# Antibody Fv design against a Synechococcus DUF1653 protein

The target is a DUF1653 domain-containing protein from an unclassified Synechococcus.

Target sequence: MTDNDPQFQSHPEQGCIGWLVNTNRHQVVHYRPDPAPENAGWVLIRTYHYNPPRPPEPLNHRRVPYEDAIQTWTMMLKSGWRPCRAPAR

Starting Fv, numbered sequentially along each chain: VH: QVQLVQSGAEVKKPGSSVKVSCKASGGDFNLDSTHWVRQAPGQGLEWIGRIIPLFGLTNYNQKFKGRATITADKSTSTAYMELSSLRSEDTAVYYCARLLVKKKKGLTYWGQGTLVTVSS VL: QIQLTQSPSSLSASVGDRVTITCSASSSVKSLYWYQQKPGKAPKAWIYYASNLHSGVPSRFSGSGSGTDYTLTISSLQPEDFATYYCQQSRNGLYTFGGGTKVEIK

The two are predicted to dock like this:
Amino acid sequence: MTDNDPQFQSHPEQGCIGWLVNTNRHQVVHYRPDPAPENAGWVLIRTYHYNPPRPPEPLNHRRVPYEDAIQTWTMMLKSGWRPCRAPAR
Amino acid sequence: QVQLVQSGAEVKKPGSSVKVSCKASGGDFNLDSTHWVRQAPGQGLEWIGRIIPLFGLTNYNQKFKGRATITADKSTSTAYMELSSLRSEDTAVYYCARLLVKKKKGLTYWGQGTLVTVSS
Amino acid sequence: QIQLTQSPSSLSASVGDRVTITCSASSSVKSLYWYQQKPGKAPKAWIYYASNLHSGVPSRFSGSGSGTDYTLTISSLQPEDFATYYCQQSRNGLYTFGGGTKVEIK
């Protein structure tokens, strides 16, 4: 995915990209605000198979309240995941 | 300890825009929620919106739909609130405030306020 | 969107009086917060989760309530309690303040 991914086109001034990578697991994960208006305050978490130079391939997704998303992000950093830029498409 | 320092007072003409900054120190800028609240002279507090920088998550008071934009710059630990199409009733003190994600005790830290005056 | 109605909008009381301020929500809320604001100053967090005092808040302050009806009580009003008090709720990432109650010393 490129930096202009429509689902990740948060303004750079918002302070984060919301991507984590684990190369040993061949996965990237994207955290973004849930686009549905009725789910304000929820985060959409998408998991992709990551095998560059091929585009990331969707594996699953889930929606969680933002508090749970923060906890998940923190736990993933402790489990070998690292922040990254949006992967190339 | 969290400290929030806001940009200085501004005088604006109707129809223009204003962008107020809020530089933070302490806390976790990306995980904590940064809020914008305004207070017109002699009036009460009015919530404008908030941002959680890590996810780019924003929520806005419906009253400001289409006019308010809240952003954050992680590299400078600075949040911004831009209000467009200004009218005289937008004259107010604009505060930023921080909700610490780990404490969840409400809006515990407040900036000093930024007076925005909208006049012809 | 939840509306918060504070009552009264203002009051005058003497030092030593018991003062009660109410905050009514248009529908049930999970958490209610109180803020104290003095003229020319930013608000201060005062009470969280309806009844818990923030650090430094005198014990003469108390909060109570659940669902839609909440109160802030000052058991023996002191001169430094002259301020405006706001209630505030949050739900689904949206925040609402009450209209405020101005407390004046007679």

All structures and binding outcomes here come from computation, not measurement.

## CDR-H2 and its neighbouring loops

For the first candidate, VH L31→Y + R50→D + F55→L, predicted binding is weakened relative to the starting Fv. CDR-H1 gains an aromatic ring, while CDR-H2 loses one and has a charge reversed. Neither design docks reliably, so contacts cannot explain the difference. The starting Fv remains the template, the best design so far, on which each candidate is built.

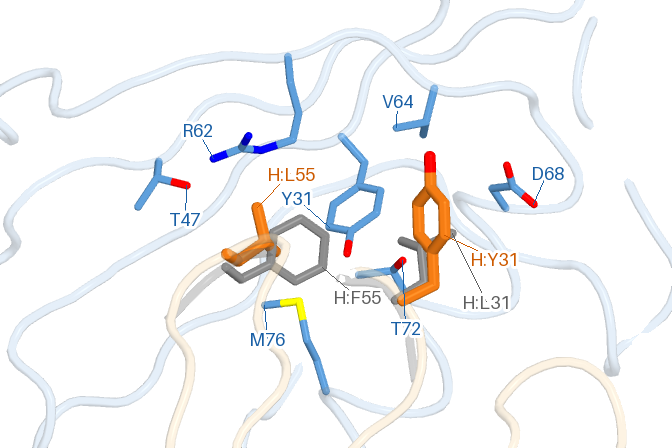
VH F55→L and L31→Y near target Y31, R62 and T72, with the template overlaid on the new pose (old side chains gray, new ones orange, target residues blue). Throughout, dashed lines are the polar contacts of just the one model drawn; the discussion ignores those that don't recur across predictions.

With VH R50→E + F55→G + K104→E, the Fv is predicted to be a looser binder than the template. Positive side chains in CDR-H2 and CDR-H3 turn negative, and VH position 55 loses its side chain altogether. No dependable pose shows which change matters.

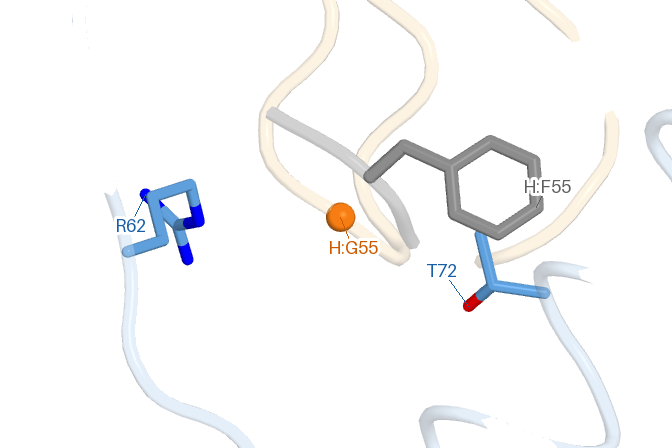
VH F55→G near target R62 and T72, with the template overlaid on the new pose.

VH N30→E + F55→L makes predicted binding about the same. An added acid in CDR-H1 and a smaller hydrophobic residue in CDR-H2 leave the docking uncertain, and neither is kept.

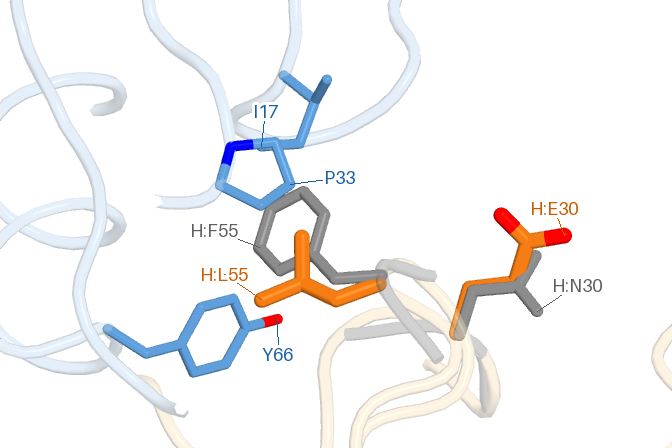
VH F55→L and N30→E with target I17, P33 and Y66, the template superposed on the new pose.

Once VH F55→M + N59→M is introduced, the Fv is expected to bind more loosely. Flexible methionines replace a ring and a polar amide in CDR-H2. The placement is still unresolved, so the cause is unclear.

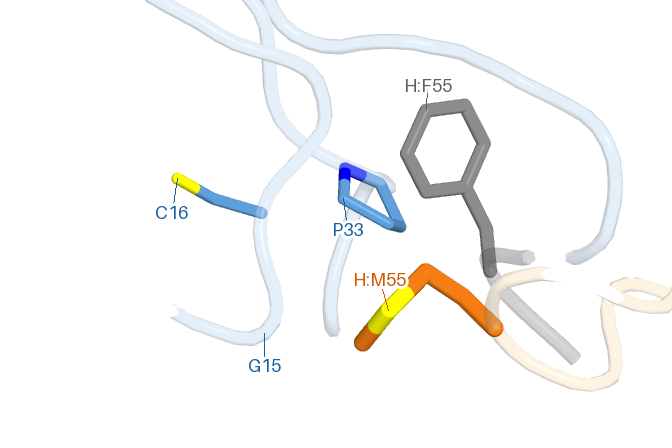
VH F55→M beside target G15, C16 and P33, with the template overlaid on the new pose.

For VH I52→Y + F55→V + VL N92→A, the prediction is weakened binding. Aromatic bulk moves within CDR-H2 and CDR-L3 loses an amide, again without a trustworthy pose to interpret. The template stands.

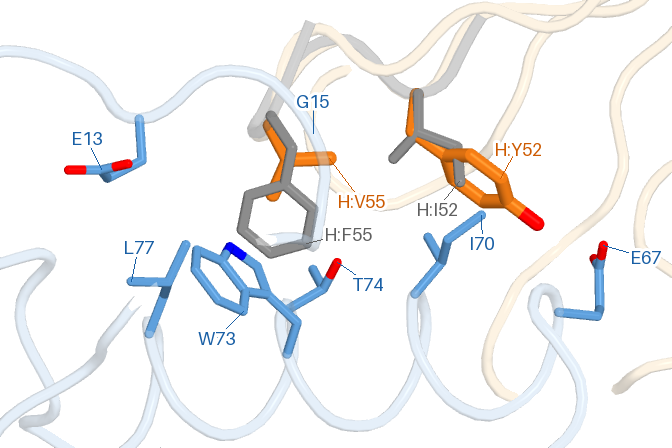
VH F55→V and I52→Y near target E67, I70 and W73, the template superposed on the new pose.

## CDR-H3, CDR-H2 and the target helix

VH I52→V + L99→Y + V101→F gives a binder predicted to be tighter than the template. A defined pose now emerges against the target helix. VH V52 in CDR-H2 rests on target Y66. In CDR-H3, VH Y99 grazes that same tyrosine, and VH F101 lies against target E67 and I70. The larger rings plausibly cover the helix better than leucine and valine, though no mutation is tested alone. All three enter the template.

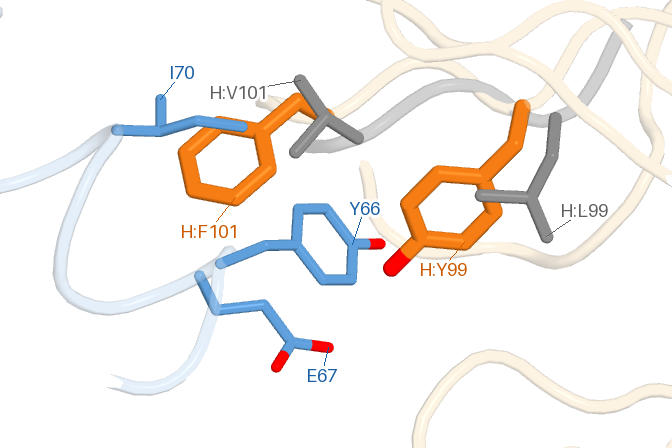
VH V101→F and L99→Y against target Y66, E67 and I70.

VH F55→M + Y99→R makes computed binding weaker. In the template, VH F55 sits between target strand residues Y31 and V43 and helix residues A69, I70 and W73, a largely hydrophobic patch suited to a flat ring. The candidate gives up that ring and the tyrosine near target Y66, and no longer docks convincingly. Either loss could be responsible, and both mutations are dropped.

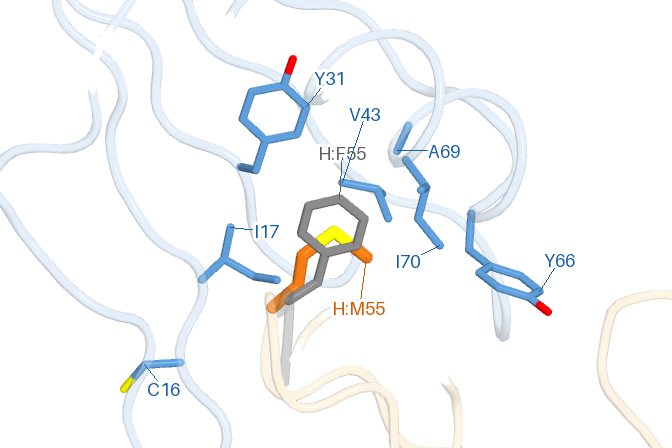
VH F55→M laid onto the template's pose, among target Y31, V43, A69 and I70.

## CDR-H2 and the VL loops

With VH G56→D + VL S31→Y in place, the Fv is modelled to bind more tightly. VH G56 in CDR-H2 brushes target I17 and P33, whereas the aspartate brushes only P33. VL position 31, in CDR-L1, has no consistent target contact as either serine or tyrosine. The contacts do not explain the gain, but both mutations are carried forward.

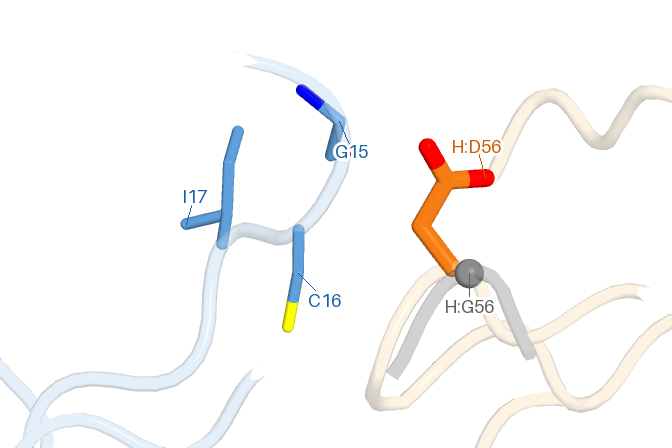
VH G56→D beside target G15, C16 and I17.

For VH F55→L + VL N92→S, predicted binding is weakened relative to the template. Where VH F55 reaches target Y31, V43, A69, I70 and W73, leucine holds on to I70 alone. In CDR-L3, the serine keeps faint contact with target A40 and G41 but loses W42. Poorer filling of the hydrophobic patch is a likely cause, although the VL change may contribute. Neither is kept.

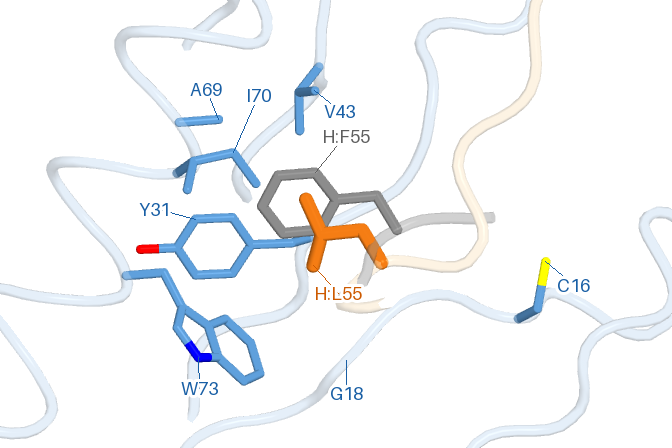
VH F55→L with target Y31, V43, A69, I70 and W73.

The candidate VH L57→M + VL N92→T is predicted to be far tighter than the template. VH L57 in CDR-H2 contacts target P33 and Y66, and methionine keeps both while extending to G41, W42 and V43. Its longer, unbranched side chain seems to follow this loop and strand surface better. VL T92 skims target A40, G41 and W42 just as the asparagine does.

Packing also appears elsewhere: VH L54 meets target I70, VH D56 meets target I17, and VH Y99 meets target E67. The contacts point toward the methionine, but its effect is not separated from the threonine's. Both join the template.

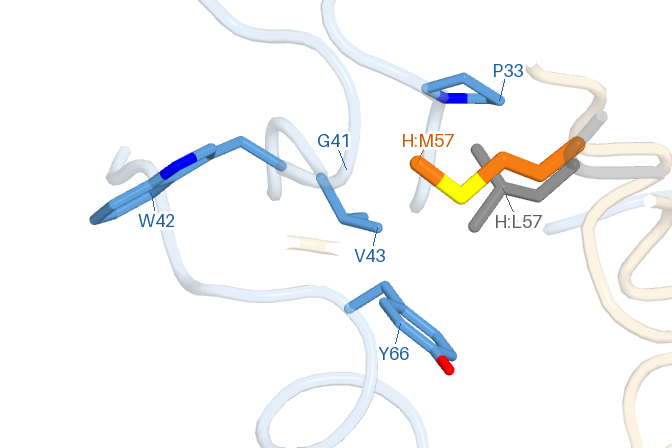
VH L57→M against target P33, G41, W42, V43 and Y66.

## The hydrophobic patch and its rim

VH F55→I + N59→Y + Y99→K makes predicted binding far weaker. The pose shifts, and VH I55 lies on target G15 and C16, away from the patch that phenylalanine fills. VH D56 loses its packing on target I17, and VH M57 loses target G41 and W42.

New polar contacts do form. VH Y59 packs against target A40 and G41, which the asparagine only grazes, and hydrogen-bonds to the G41 backbone. VL T92 hydrogen-bonds to the backbone of target A40. VH K99 makes a salt bridge with target E67, replacing the tyrosine's hydrogen bond and packing. These gains apparently cannot repay the lost fit, and the template stays.

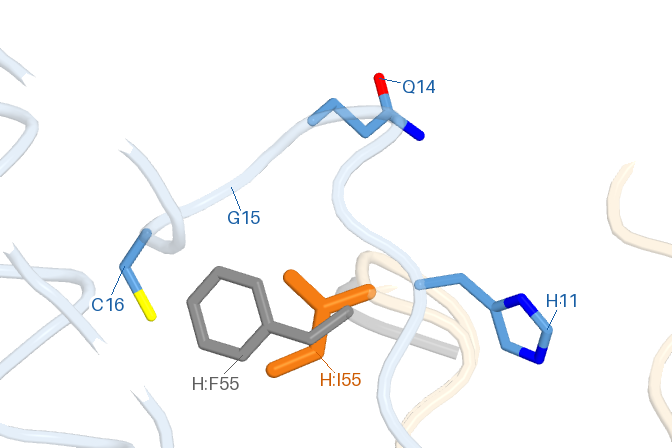
VH F55→I near target H11, Q14, G15 and C16, with the template overlaid on the new pose.

Once it carries VH N59→H + K104→G + VL T92→W, the Fv is expected to bind far more loosely. Glycine removes the CDR-H3 salt bridge between VH K104 and target E67. The other mutations put larger rings at positions that only skim target A40 and G41. Lost charge pairing or crowding could be at fault, but the candidate has no reliable pose to distinguish them.

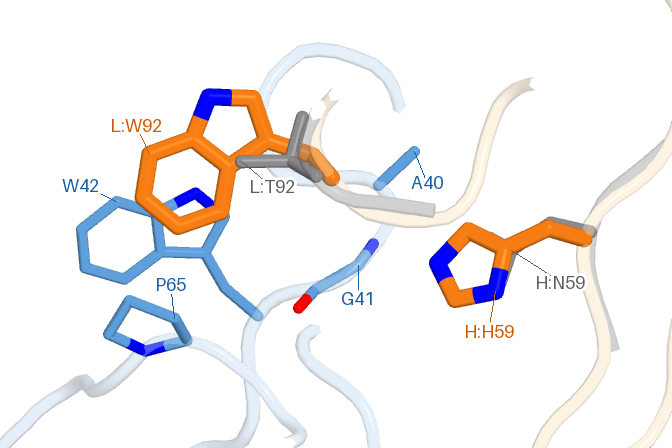
VL T92→W and VH N59→H laid onto the template's pose, near target A40, G41, W42 and P65.

For VH M57→Y + VL G93→W, computed binding is greatly weakened. A rigid tyrosine may be unable to follow the methionine's path across target P33, G41, W42, V43 and Y66. VL G93 has no lasting target contact, but tryptophan there could distort CDR-L3. Docking becomes uncertain, so both explanations are tentative.

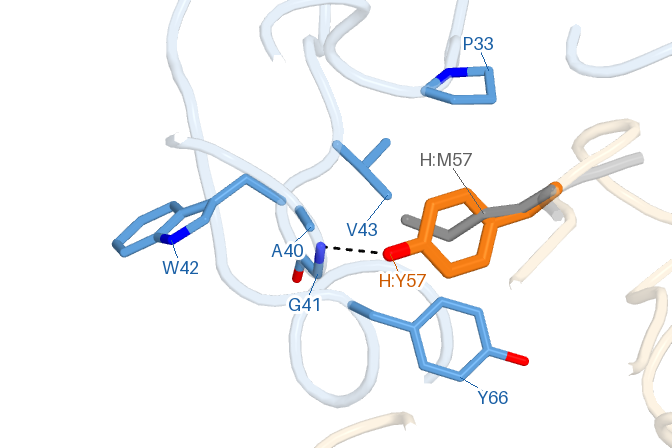
VH M57→Y with target P33, G41, W42, V43 and Y66.

VH F55→W + N59→M yields a binder predicted to be far looser than the template. Tryptophan keeps the phenylalanine's partners and adds target P33, while VH M59 turns a glancing contact with target A40 into packing. However, VH R50 loses its hydrogen bond to target Y66, and VH L54 and D56 lose their packing on target I70 and I17, respectively. The added bulk may push the rest of CDR-H2 out of place, so that a local gain costs the loop as a whole.

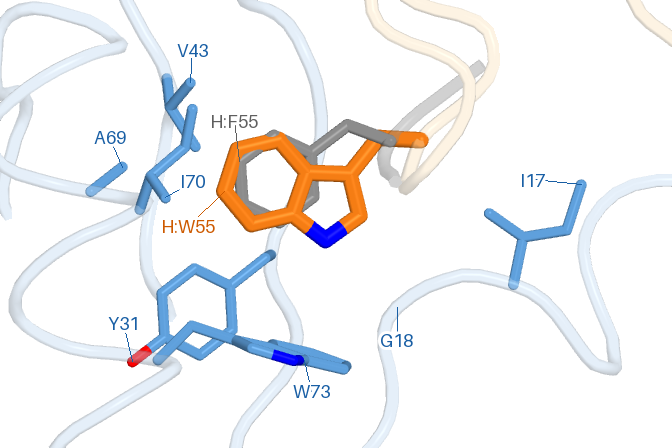
VH F55→W among target I17, Y31, V43, A69, I70 and W73.

VH L54→I + F55→S + F101→H makes modelled binding far weaker. All three template residues touch target I70, with VH L54 and F55 also covering target W73. The candidate changes the leucine's branching and swaps two nonpolar rings for more polar groups. This probably strips hydrophobic cover from the helix, though no credible pose remains to confirm it.

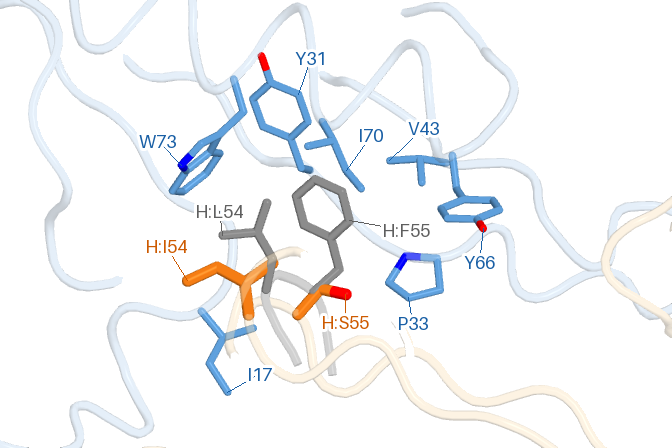
VH F55→S and L54→I laid onto the template's pose, near target Y31, V43, I70 and W73.

With VH F55→L + M57→H + F101→H installed, the Fv is predicted to bind far more loosely. Leucine offers less surface to the hydrophobic patch, and polar histidines replace side chains that lie on target W42 and V43 (VH M57) and target E67 and I70 (VH F101). Reduced nonpolar packing is a reasonable inference, but the candidate cannot be placed with confidence. The template is retained.

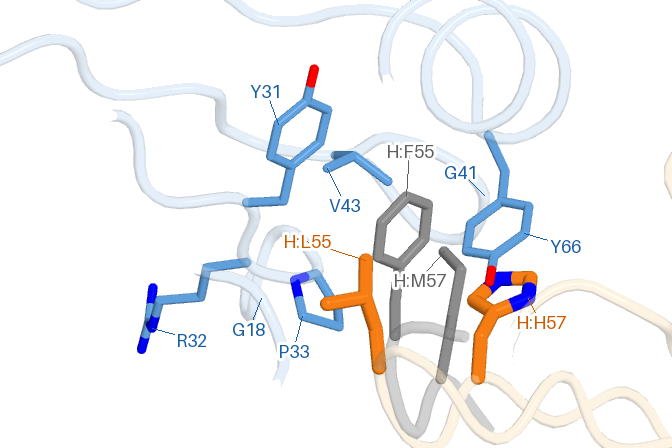
VH F55→L and M57→H with target Y31, P33, G41, V43 and Y66.

## The whole interface

The best design carries VH I52→V + G56→D + L57→M + L99→Y + V101→F + VL S31→Y + N92→T. It has a confidently modelled interface and is predicted to bind far more tightly than the starting Fv.

Final sequence: VH: QVQLVQSGAEVKKPGSSVKVSCKASGGDFNLDSTHWVRQAPGQGLEWIGRIVPLFDMTNYNQKFKGRATITADKSTSTAYMELSSLRSEDTAVYYCARYLFKKKKGLTYWGQGTLVTVSS VL: QIQLTQSPSSLSASVGDRVTITCSASSSVKYLYWYQQKPGKAPKAWIYYASNLHSGVPSRFSGSGSGTDYTLTISSLQPEDFATYYCQQSRTGLYTFGGGTKVEIK

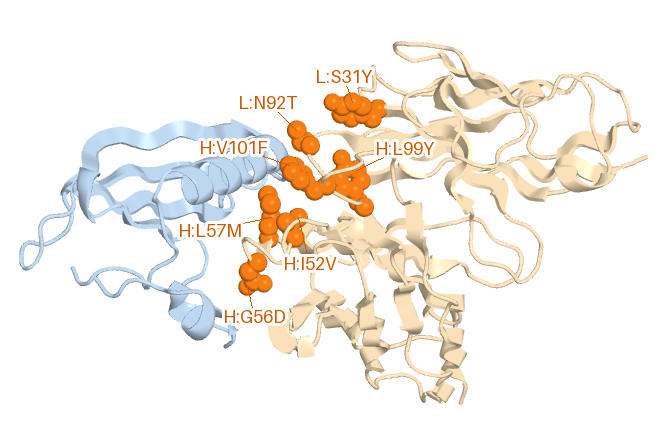
The final complex, with the target pale blue, the Fv pale orange and side chains that differ from the start as orange spheres.

The predictions favor an interface carried by VH, with a hydrophobic CDR-H2 at its centre. They favor phenylalanine at VH 55 for the patch formed by target Y31, V43, A69, I70 and W73, and flexible methionine at VH 57 for the surface around target P33 and W42. Nonpolar VH L31, L54 and F101 cover target I70. Compact VH V52 and hydrogen-bonding VH R50 hold target Y66, while VH D56 rests on target I17. Target E67 is best served by a tyrosine hydrogen bond from VH 99 and a positive charge at VH 104.

The predictions argue against shrinking or enlarging VH F55, putting rings at VH 57, making VH 101 polar, or removing the positive charges at VH 50 and 104. Each of these changes comes bundled with others, so the individual preferences are inferred. Above all, they favor keeping the existing packing intact over adding contacts at its rim.